Scientist: What is the target, and where does the binder sit?

Colleague: The target is ribonuclease VapC from Pseudomonadota. A 70-residue minibinder covers a largely hydrophobic patch of helices and loops with polar edges. All structures and binding effects discussed here are inferred by computation, not observed.

Scientist: The target sequence is: MYLIDTNIIIYHLANMPQAVYFLDNHRNQLAISTITVAEVLSFPMNDETLATMHRFLEDNFTWLDVSRDIVLKTAEIRRQKKTKTPDALIAATALQHGLILVSRNEKDFKHLPLKLINPMGN

The starting binder, our first working design, is: MKLTPEQEILIEIRMVVAYYMLKNPKKFNLTEEEKKILEEFLKNPKDPRLFSKFIKLKNEEFQKELEEEN

In silico complex, binder last:
């Protein structure tokens, strides 16, 4: 199962081929953090667009909540290397669930013991 | 110019993309030209040429990266 970083969701919404291809080829194996849901759905949009976006996220991804263990791991990651909280939360989620992290920002995660895929750069 | 409901949704999704990218420009490796195009798109979101121009530039960047890595 793959944990999809918010930036890959954004590239998919932009219809970038590399993101579209990756997500289509791994249907039913995709997860997102509920923080990613919050980020994507927080921008102004009309009710029909919001419903469309909400349904897209609900139908195509398993939603992973931010547990207390994930919060504590997030803090640990941030103590080890300066990392913005959303990035550290995504990494902690991948580590806690043993998932492959799919992201454009590989260098922010290379020091962590997790598997990384960047569909946009290869 | 009359837009269908589907076209209006597409435009709003593109605005979400633009907002997120402009708020996080390093995550998306935005050039100054790309930032300017996205800012202009947000001012004129119904002009289909602006977002398409941004996507064309971004696709060219990704194609160059793939060729150089091979």
């Amino acid at each position: 199962m793959y944990l999809i970083d918010t930036n890959i969701i954004i590239y998919h919404l932009a219809n970038m081929p590399q993101a579209v291809y990756f997500l289509d080829n791994h249907r039913n194996q995709l997860a997102i953090s509920t923080i990613t849901v919050a980020e994507v759905l927080s921008f102004p949009m009309n009710d029909e667009t919001l419903a469309t976006m909400h349904r897209f996220l609900e139908d195509n991804f398993t939603w992973l909540d931010v547990s207390r263990d994930i919060v504590l791991k997030t803090a640990e990651i941030r103590r080890q290397k300066k990392t913005k909280t959303p990035d550290a939360l995504i990494a902690a989620t991948a580590l806690q669930h043993g998932l492959i992290l799919v992201s454009r920002n590989e260098k922010d995660f290379k020091h962590l013991p997790l598997k990384l895929i960047n569909p946009m750069g290869n | 110019m009359k837009l269908t409901p589907e076209q209006e949704i597409l435009i709003e999704i593109r605005m979400v993309v633009a907002y997120y990218m402009l708020k996080n420009p390093k995550k998306f490796n935005l050039t100054e030209e790309e930032k300017k195009i996205l800012e202009e798109f947000l001012k004129n979101p119904k002009d289909p040429r602006l977002f398409s121009k941004f996507i064309k530039l971004k696709n060219e960047e990704f194609q160059k990266e793939l060729e150089e890595e091979n």

Take binder mutations E12P, V17Y and Q63A. E12 hydrogen-bonds to target N46 and T49, V17 rests against target I10, L13 and A14, and Q63 has no lasting contact. How would you characterise the outcome?

Colleague: Greatly impaired binding is predicted, and the variant cannot be placed reliably. Proline may distort the binder's first helix, and tyrosine may be too large for valine's space.

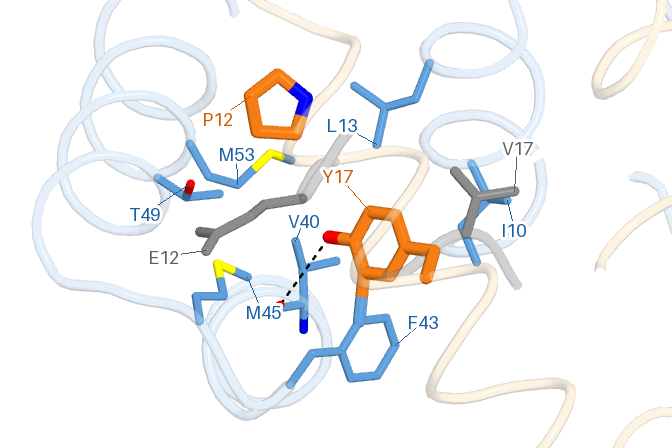
V17Y and E12P near target I10, L13 and T49, with old side chains gray, new ones orange and target residues blue. Throughout, dashed lines are the polar contacts of just the one model drawn; some don't hold up in repeat predictions, and the text doesn't count them.

Scientist: Claim: the V17T, K58M, N59E variant is a better predicted binder than the working design. V17 touches target I10, L13 and A14, while K58 and N59 touch target M16. Agree or disagree?

Colleague: Disagree; it is predicted to bind worse. T17 keeps its neighbours, M58 shifts to target Y11, and E59 only grazes target M16 and P17. Burying a hydroxyl among hydrophobic groups, or loosening the hold on M16, could be responsible.

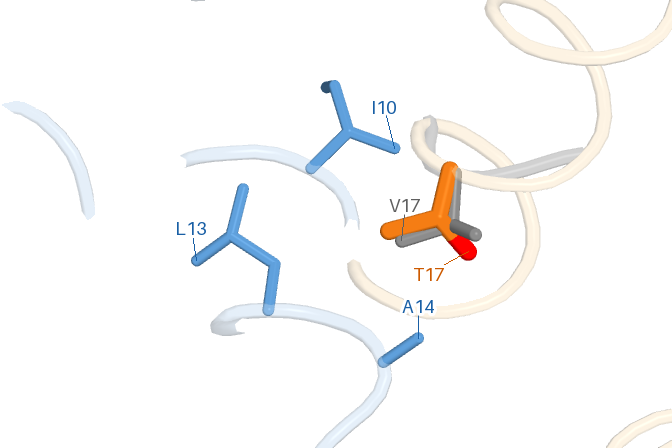
V17T beside target I10, L13 and A14.

Scientist: V16 lies against target F43, and F51 against target A14. Does V16T with F51L improve binding, or is it a liability?

Colleague: It's a large predicted liability. T16 touches target F43 and M45, but L51 hardly reaches A14. Binder E12 loses target N46, although K27 gains target N7 and E39. A more polar side chain and a smaller one may together unsettle the hydrophobic fit.

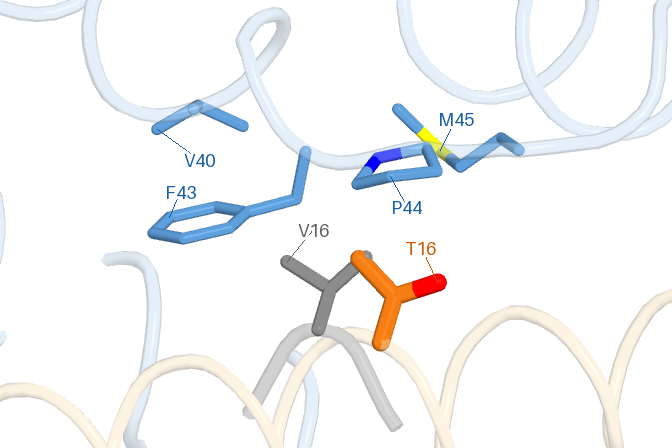
V16T among target V40, F43, P44 and M45.

Scientist: Characterise E12L with M21W. E12 bonds to target N46 and T49, and M21 contacts target I10 and Y11.

Colleague: Modelled binding is severely impaired. L12 retains only packing against T49. W21 adds target A14, which binder V17 loses, and the salt bridge from K27 to target D87 disappears. Leucine cannot replace the hydrogen bonds, and tryptophan may crowd its neighbours.

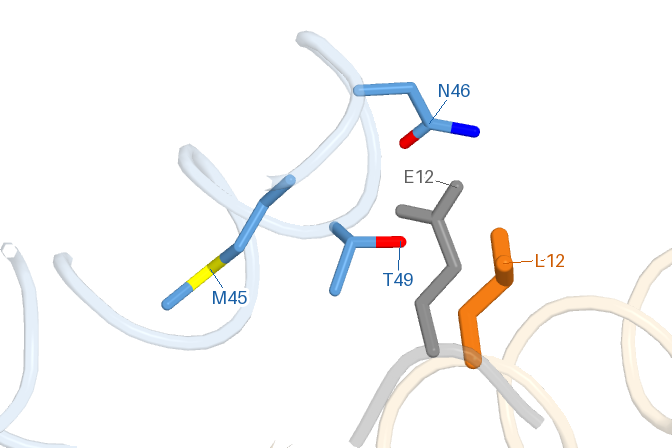
E12L beside target M45, N46 and T49.

Scientist: Claim: E12P with Y19M improves predicted binding. E12 has those bonds to target N46 and T49, and Y19 leans on target F43. Do you agree?

Colleague: I disagree; computed binding is worse. P12 touches only T49, while M19 keeps F43 and adds target P44. Nearby, binder I9 loses target E48, T49 and T52, suggesting that proline disturbs this stretch of helix.

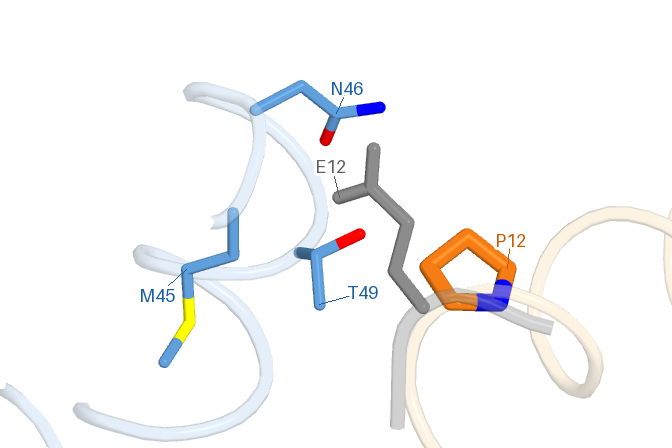
E12P with target M45, N46 and T49.

Scientist: In the binder's loop, K27 forms a salt bridge with target D87, and F28 covers target N7, I10 and Y11. Do K27V and F28V help or hurt?

Colleague: Neither; the pair is predicted to be neutral and isn't kept. V27 touches N7 and V28 touches Y11, while E12 loses some hydrogen bonding. New packing of binder Y19 against target P44, and Y20 against target N7, may offset the losses.

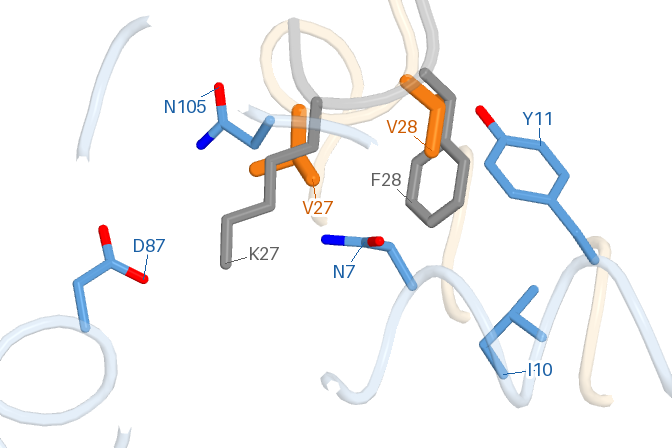
K27V and F28V near target N7, I10, Y11 and D87.

Scientist: What is the outcome of K58E with L66M? K58 meets target M16, and L66 meets target G121 and N122.

Colleague: Predicted binding is essentially unchanged, so the working design stays. E58 still lies against M16, while M66 has no stable partner. The contact at 58 probably uses the side chain's carbon stem more than its charge, and L66's contacts look dispensable.

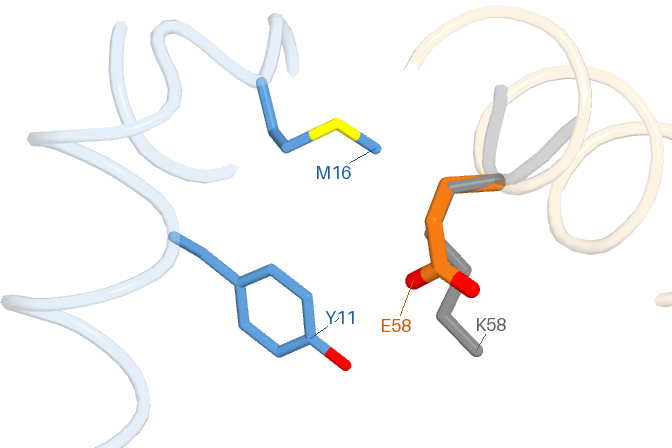
K58E beside target Y11 and M16.

Scientist: I13 sits against target L13 and M53, F51 against target A14, and E69 against target N122. Claim: the I13A, F51L, E69D variant should bind better in the model. Agree?

Colleague: Disagree; it is expected to bind far worse, and no dependable bound arrangement emerges. All three side chains shrink. Alanine at 13 plausibly leaves a hydrophobic cavity, though F51L also appears in an earlier poor variant.

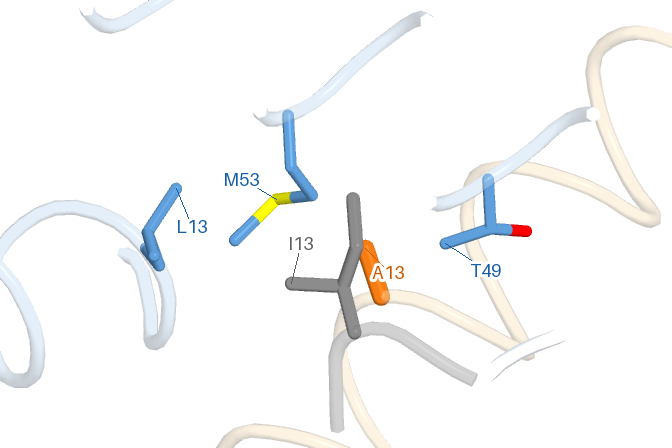
I13A near target L13, T49 and M53.

Scientist: Are Y20L, F51H and F62W an improvement or a liability? Y20 contacts target T6, I10 and F43; F51 contacts target A14; F62 contacts target Y11, M16, R104 and M120.

Colleague: A serious liability, by prediction. L20 loses T6, H51 only brushes A14, and W62 trades all its former partners for target Q18. Tryptophan may not fit where phenylalanine does, but with three aromatic sites changed, the blame cannot be assigned.

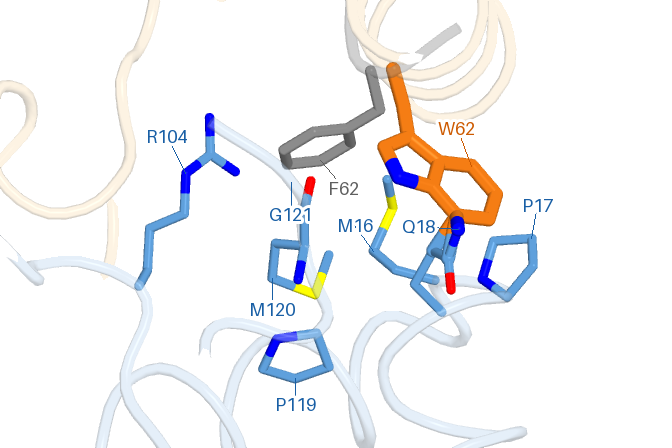
F62W among target M16, Q18, R104 and M120.

Scientist: Characterise I9Y with E12L. I9 lies along target E48, T49 and T52, and E12 bonds to target N46 and T49.

Colleague: Computed binding is greatly impaired. Y9 keeps T49 and T52 but loses E48, and L12 merely touches T49. Leucine again seems a poor match for this polar edge, though the bulkier tyrosine may contribute.

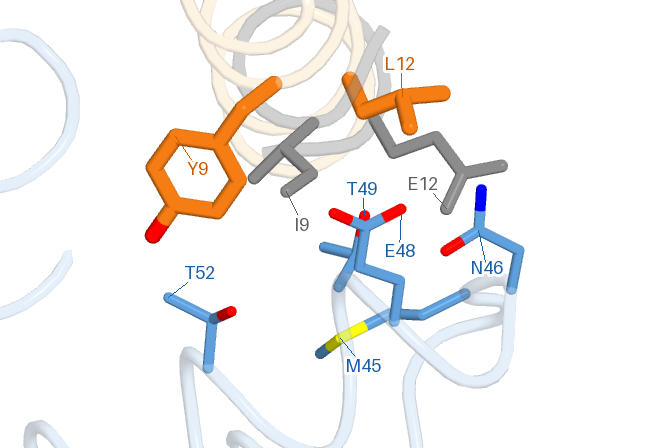
E12L and I9Y near target N46, E48, T49 and T52.

Scientist: Claim: E12L, V17I and N59Y strengthen predicted binding. On the target, E12 engages N46 and T49, V17 touches I10, L13 and A14, and N59 touches M16. Agree or disagree?

Colleague: Disagree; the prediction is far worse. L12 keeps only T49, I17 loses I10, and Y59 moves to target P17 and Q18. Binder K27 switches from target D87 to E39. These shifts suggest that the binder sits differently, perhaps because position 17 has little spare room.

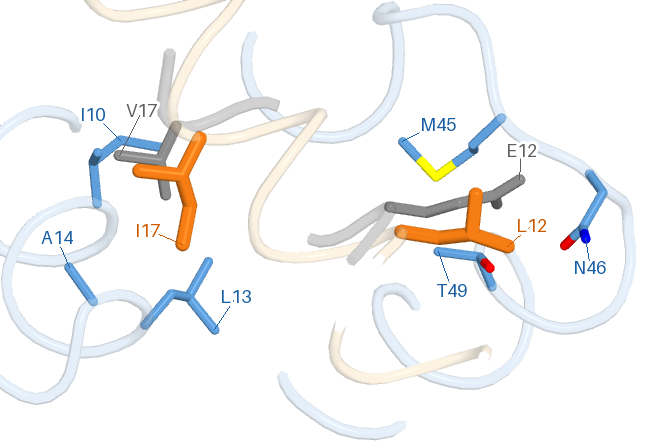
E12L and V17I near target I10, L13, A14, N46 and T49.

Scientist: I9 contacts target E48, T49 and T52. N29 grazes target R104, with which E65 forms a salt bridge. Do I9E, N29G and E65I improve binding, or are they a liability?

Colleague: They're a predicted liability. E9 hydrogen-bonds to T52 but leaves E48, G29 has no steady partner, and I65 exchanges the bridge for contact with target G121. Binder I13 also loses target M53. Repulsion between E9 and target E48 might displace the helix.

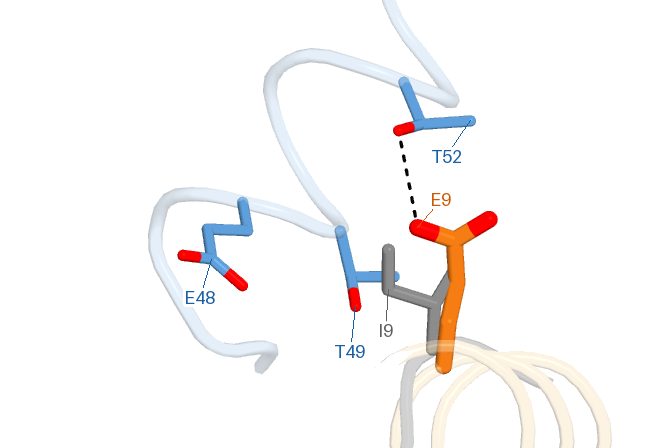
I9E beside target E48, T49 and T52.

Scientist: How would you characterise V16I, V17F and K27E? V16 touches target F43, V17 touches target I10, L13 and A14, and K27 pairs with target D87.

Colleague: Predicted binding is severely impaired, with no trustworthy placement from which to read contacts. Crowding by phenylalanine is plausible. Every variant changing V17 so far fares poorly, though always with other mutations present.

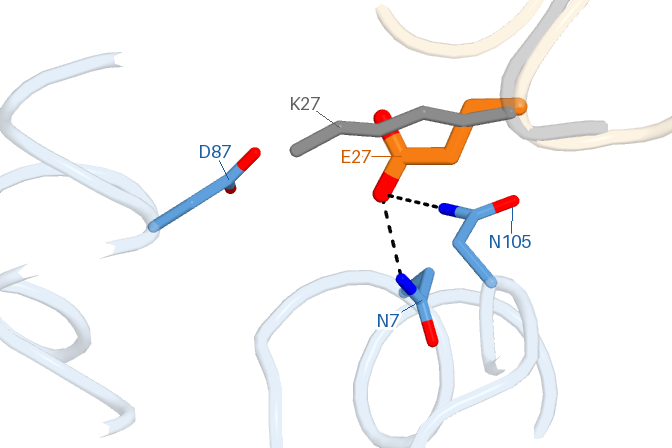
K27E near target N7, D87 and N105.

Scientist: Claim: the E12Q, K27D variant is a better predicted binder. E12 bonds to target N46 and T49, and K27 pairs with target D87. Agree or disagree?

Colleague: Agree, it is predicted to bind better, and it becomes the working design. Q12 hydrogen-bonds to T49 and the N46 backbone, and adds packing against target M45. D27 gives up the salt bridge, but its backbone bonds to target N105. Either gain might outweigh placing D27 near the like-charged target D108.

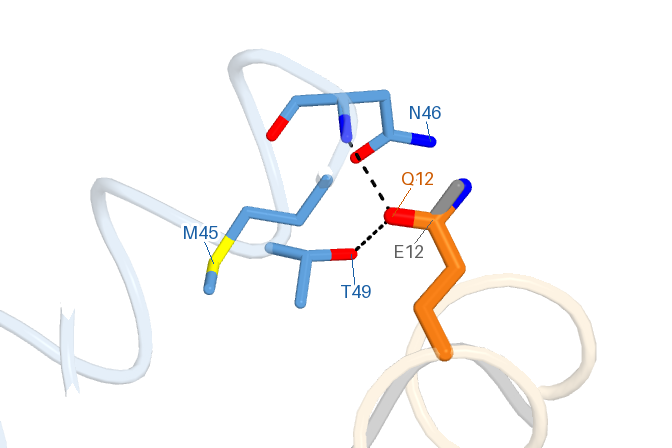
E12Q beside target M45, N46 and T49.

Scientist: Does Q12M with E65A help, or is it a liability? Q12 now contacts target M45, N46 and T49, and E65 pairs with target R104.

Colleague: Neither; modelled binding is about equal, and the pair isn't adopted. M12 rests against M45 and T49 without hydrogen bonds, A65 skims target N122, and D27 gains a salt bridge to target K84. That bridge may compensate, or a flexible side chain reaching M45 may be enough at 12.

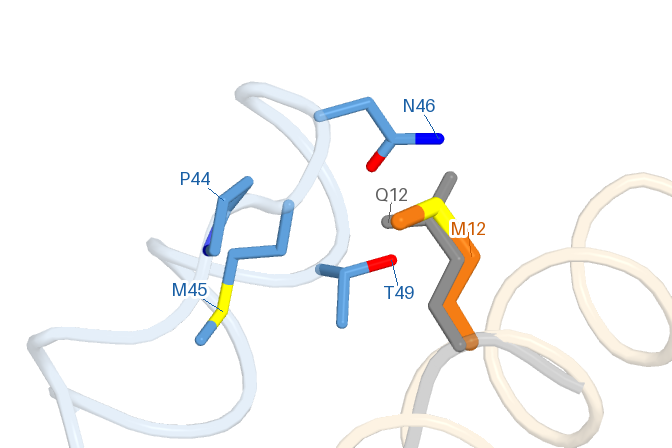
Q12M among target P44, M45, N46 and T49.

Scientist: Characterise D27P with N29I. D27's backbone bonds to target N105, its charge lies near target D108, and N29 brushes target R104.

Colleague: Impaired binding is predicted. P27 touches target N7 and makes a backbone hydrogen bond to target Y11, while I29 scarcely meets R104. Binder I55 gains target A14, but F62 and E65 both lose R104. A reshaped loop may disturb the arrangement around that arginine.

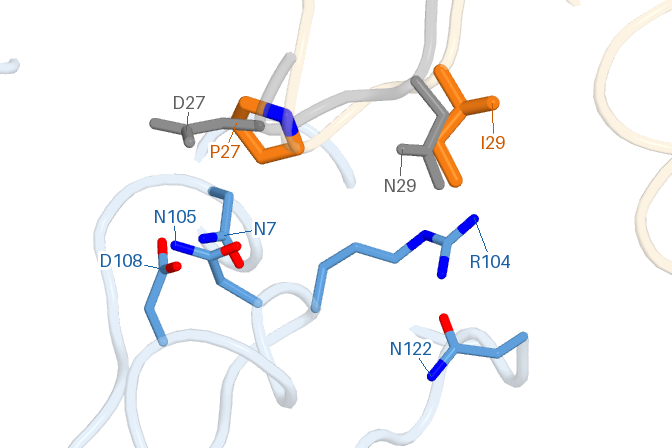
D27P and N29I near target N7, R104, N105 and D108.

Scientist: Claim: N29S, I55K and F62I improve predicted binding. N29 brushes target R104, I55 touches target M16, and F62 touches target Y11, M16, R104 and M120. Do you agree?

Colleague: I agree; computed binding is better, and all three join the working design. S29 hydrogen-bonds to R104, K55 meets target N15, and I62 lies against target Q18 and M120. Binder K58 gains target Y11 and N59 bonds to target Q18, although D27 loses target N105. The new hydrogen bonds and a resettled third helix may share the credit.

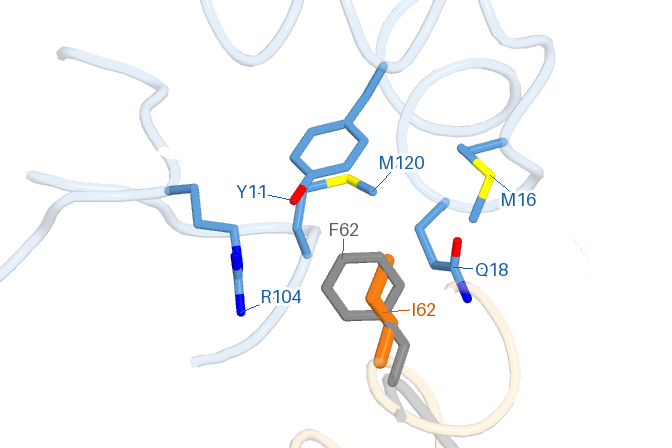
F62I among target Y11, M16, Q18, R104 and M120.

Scientist: Y20 contacts target T6, I10 and F43, M21 contacts target I10 and Y11, and N59 touches target P17 and bonds to Q18. Do Y20P, M21V and N59S improve binding, or are they a liability?

Colleague: They're a major predicted liability, leaving no credible bound structure. Proline removes an aromatic ring and probably disrupts the helix, while valine and serine may be too short to reach the old partners. None is kept.

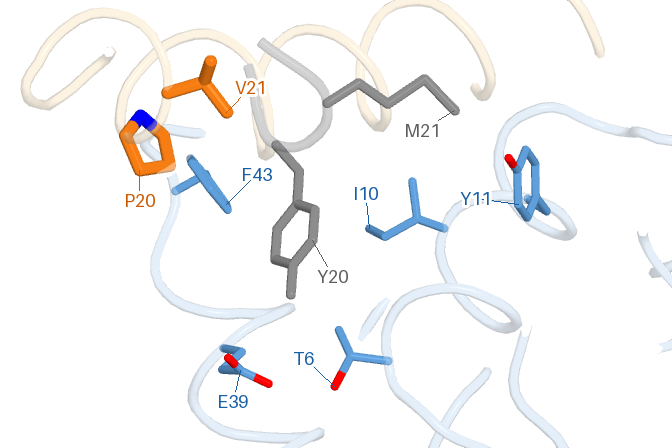
Y20P and M21V, laid onto the earlier design's pose, near target T6, I10, Y11 and F43.

Scientist: Which design is best overall?

Colleague: The one carrying E12Q, K27D, N29S, I55K and F62I. It is predicted to bind better than the start, with a confidently modelled interface.

Its sequence is: MKLTPEQEILIQIRMVVAYYMLKNPKDFSLTEEEKKILEEFLKNPKDPRLFSKFKKLKNEEIQKELEEEN

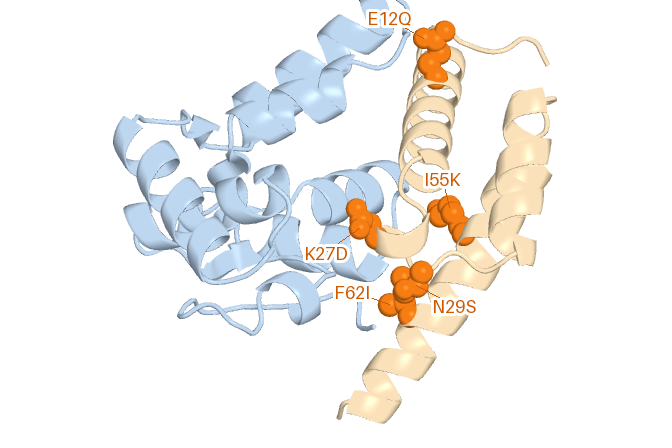
The final complex, with the target pale blue, the binder pale orange and side chains that differ from the start as orange spheres.

Scientist: So what does this target want from a binder?

Colleague: The predictions favor an intact first helix with a closely fitted hydrophobic face. Binder I13 and V17 supply aliphatic side chains for target I10, L13, A14 and M53. V16, Y19 and Y20 surround target F43, M21 covers target I10 and Y11, and I9 lies along target E48, T49 and T52. From the third helix, F51 reaches target A14 better than leucine or histidine does.

At the edges, they favor a long, flexible, uncharged residue at 12, glutamine or perhaps methionine, and hydrogen-bonding partners for target R104 and Q18, here S29 and N59, alongside K55 and I62. Positions 27, 58 and 66 tolerate some change, and the original salt bridges look replaceable.

Since the mutations come in groups, each preference is an inference. Still, the predictions favor avoiding proline in the first helix, leucine at 12, threonine at 16 or 17, extra bulk at 17, 21 or 62, and smaller side chains at 13, 20 or 51.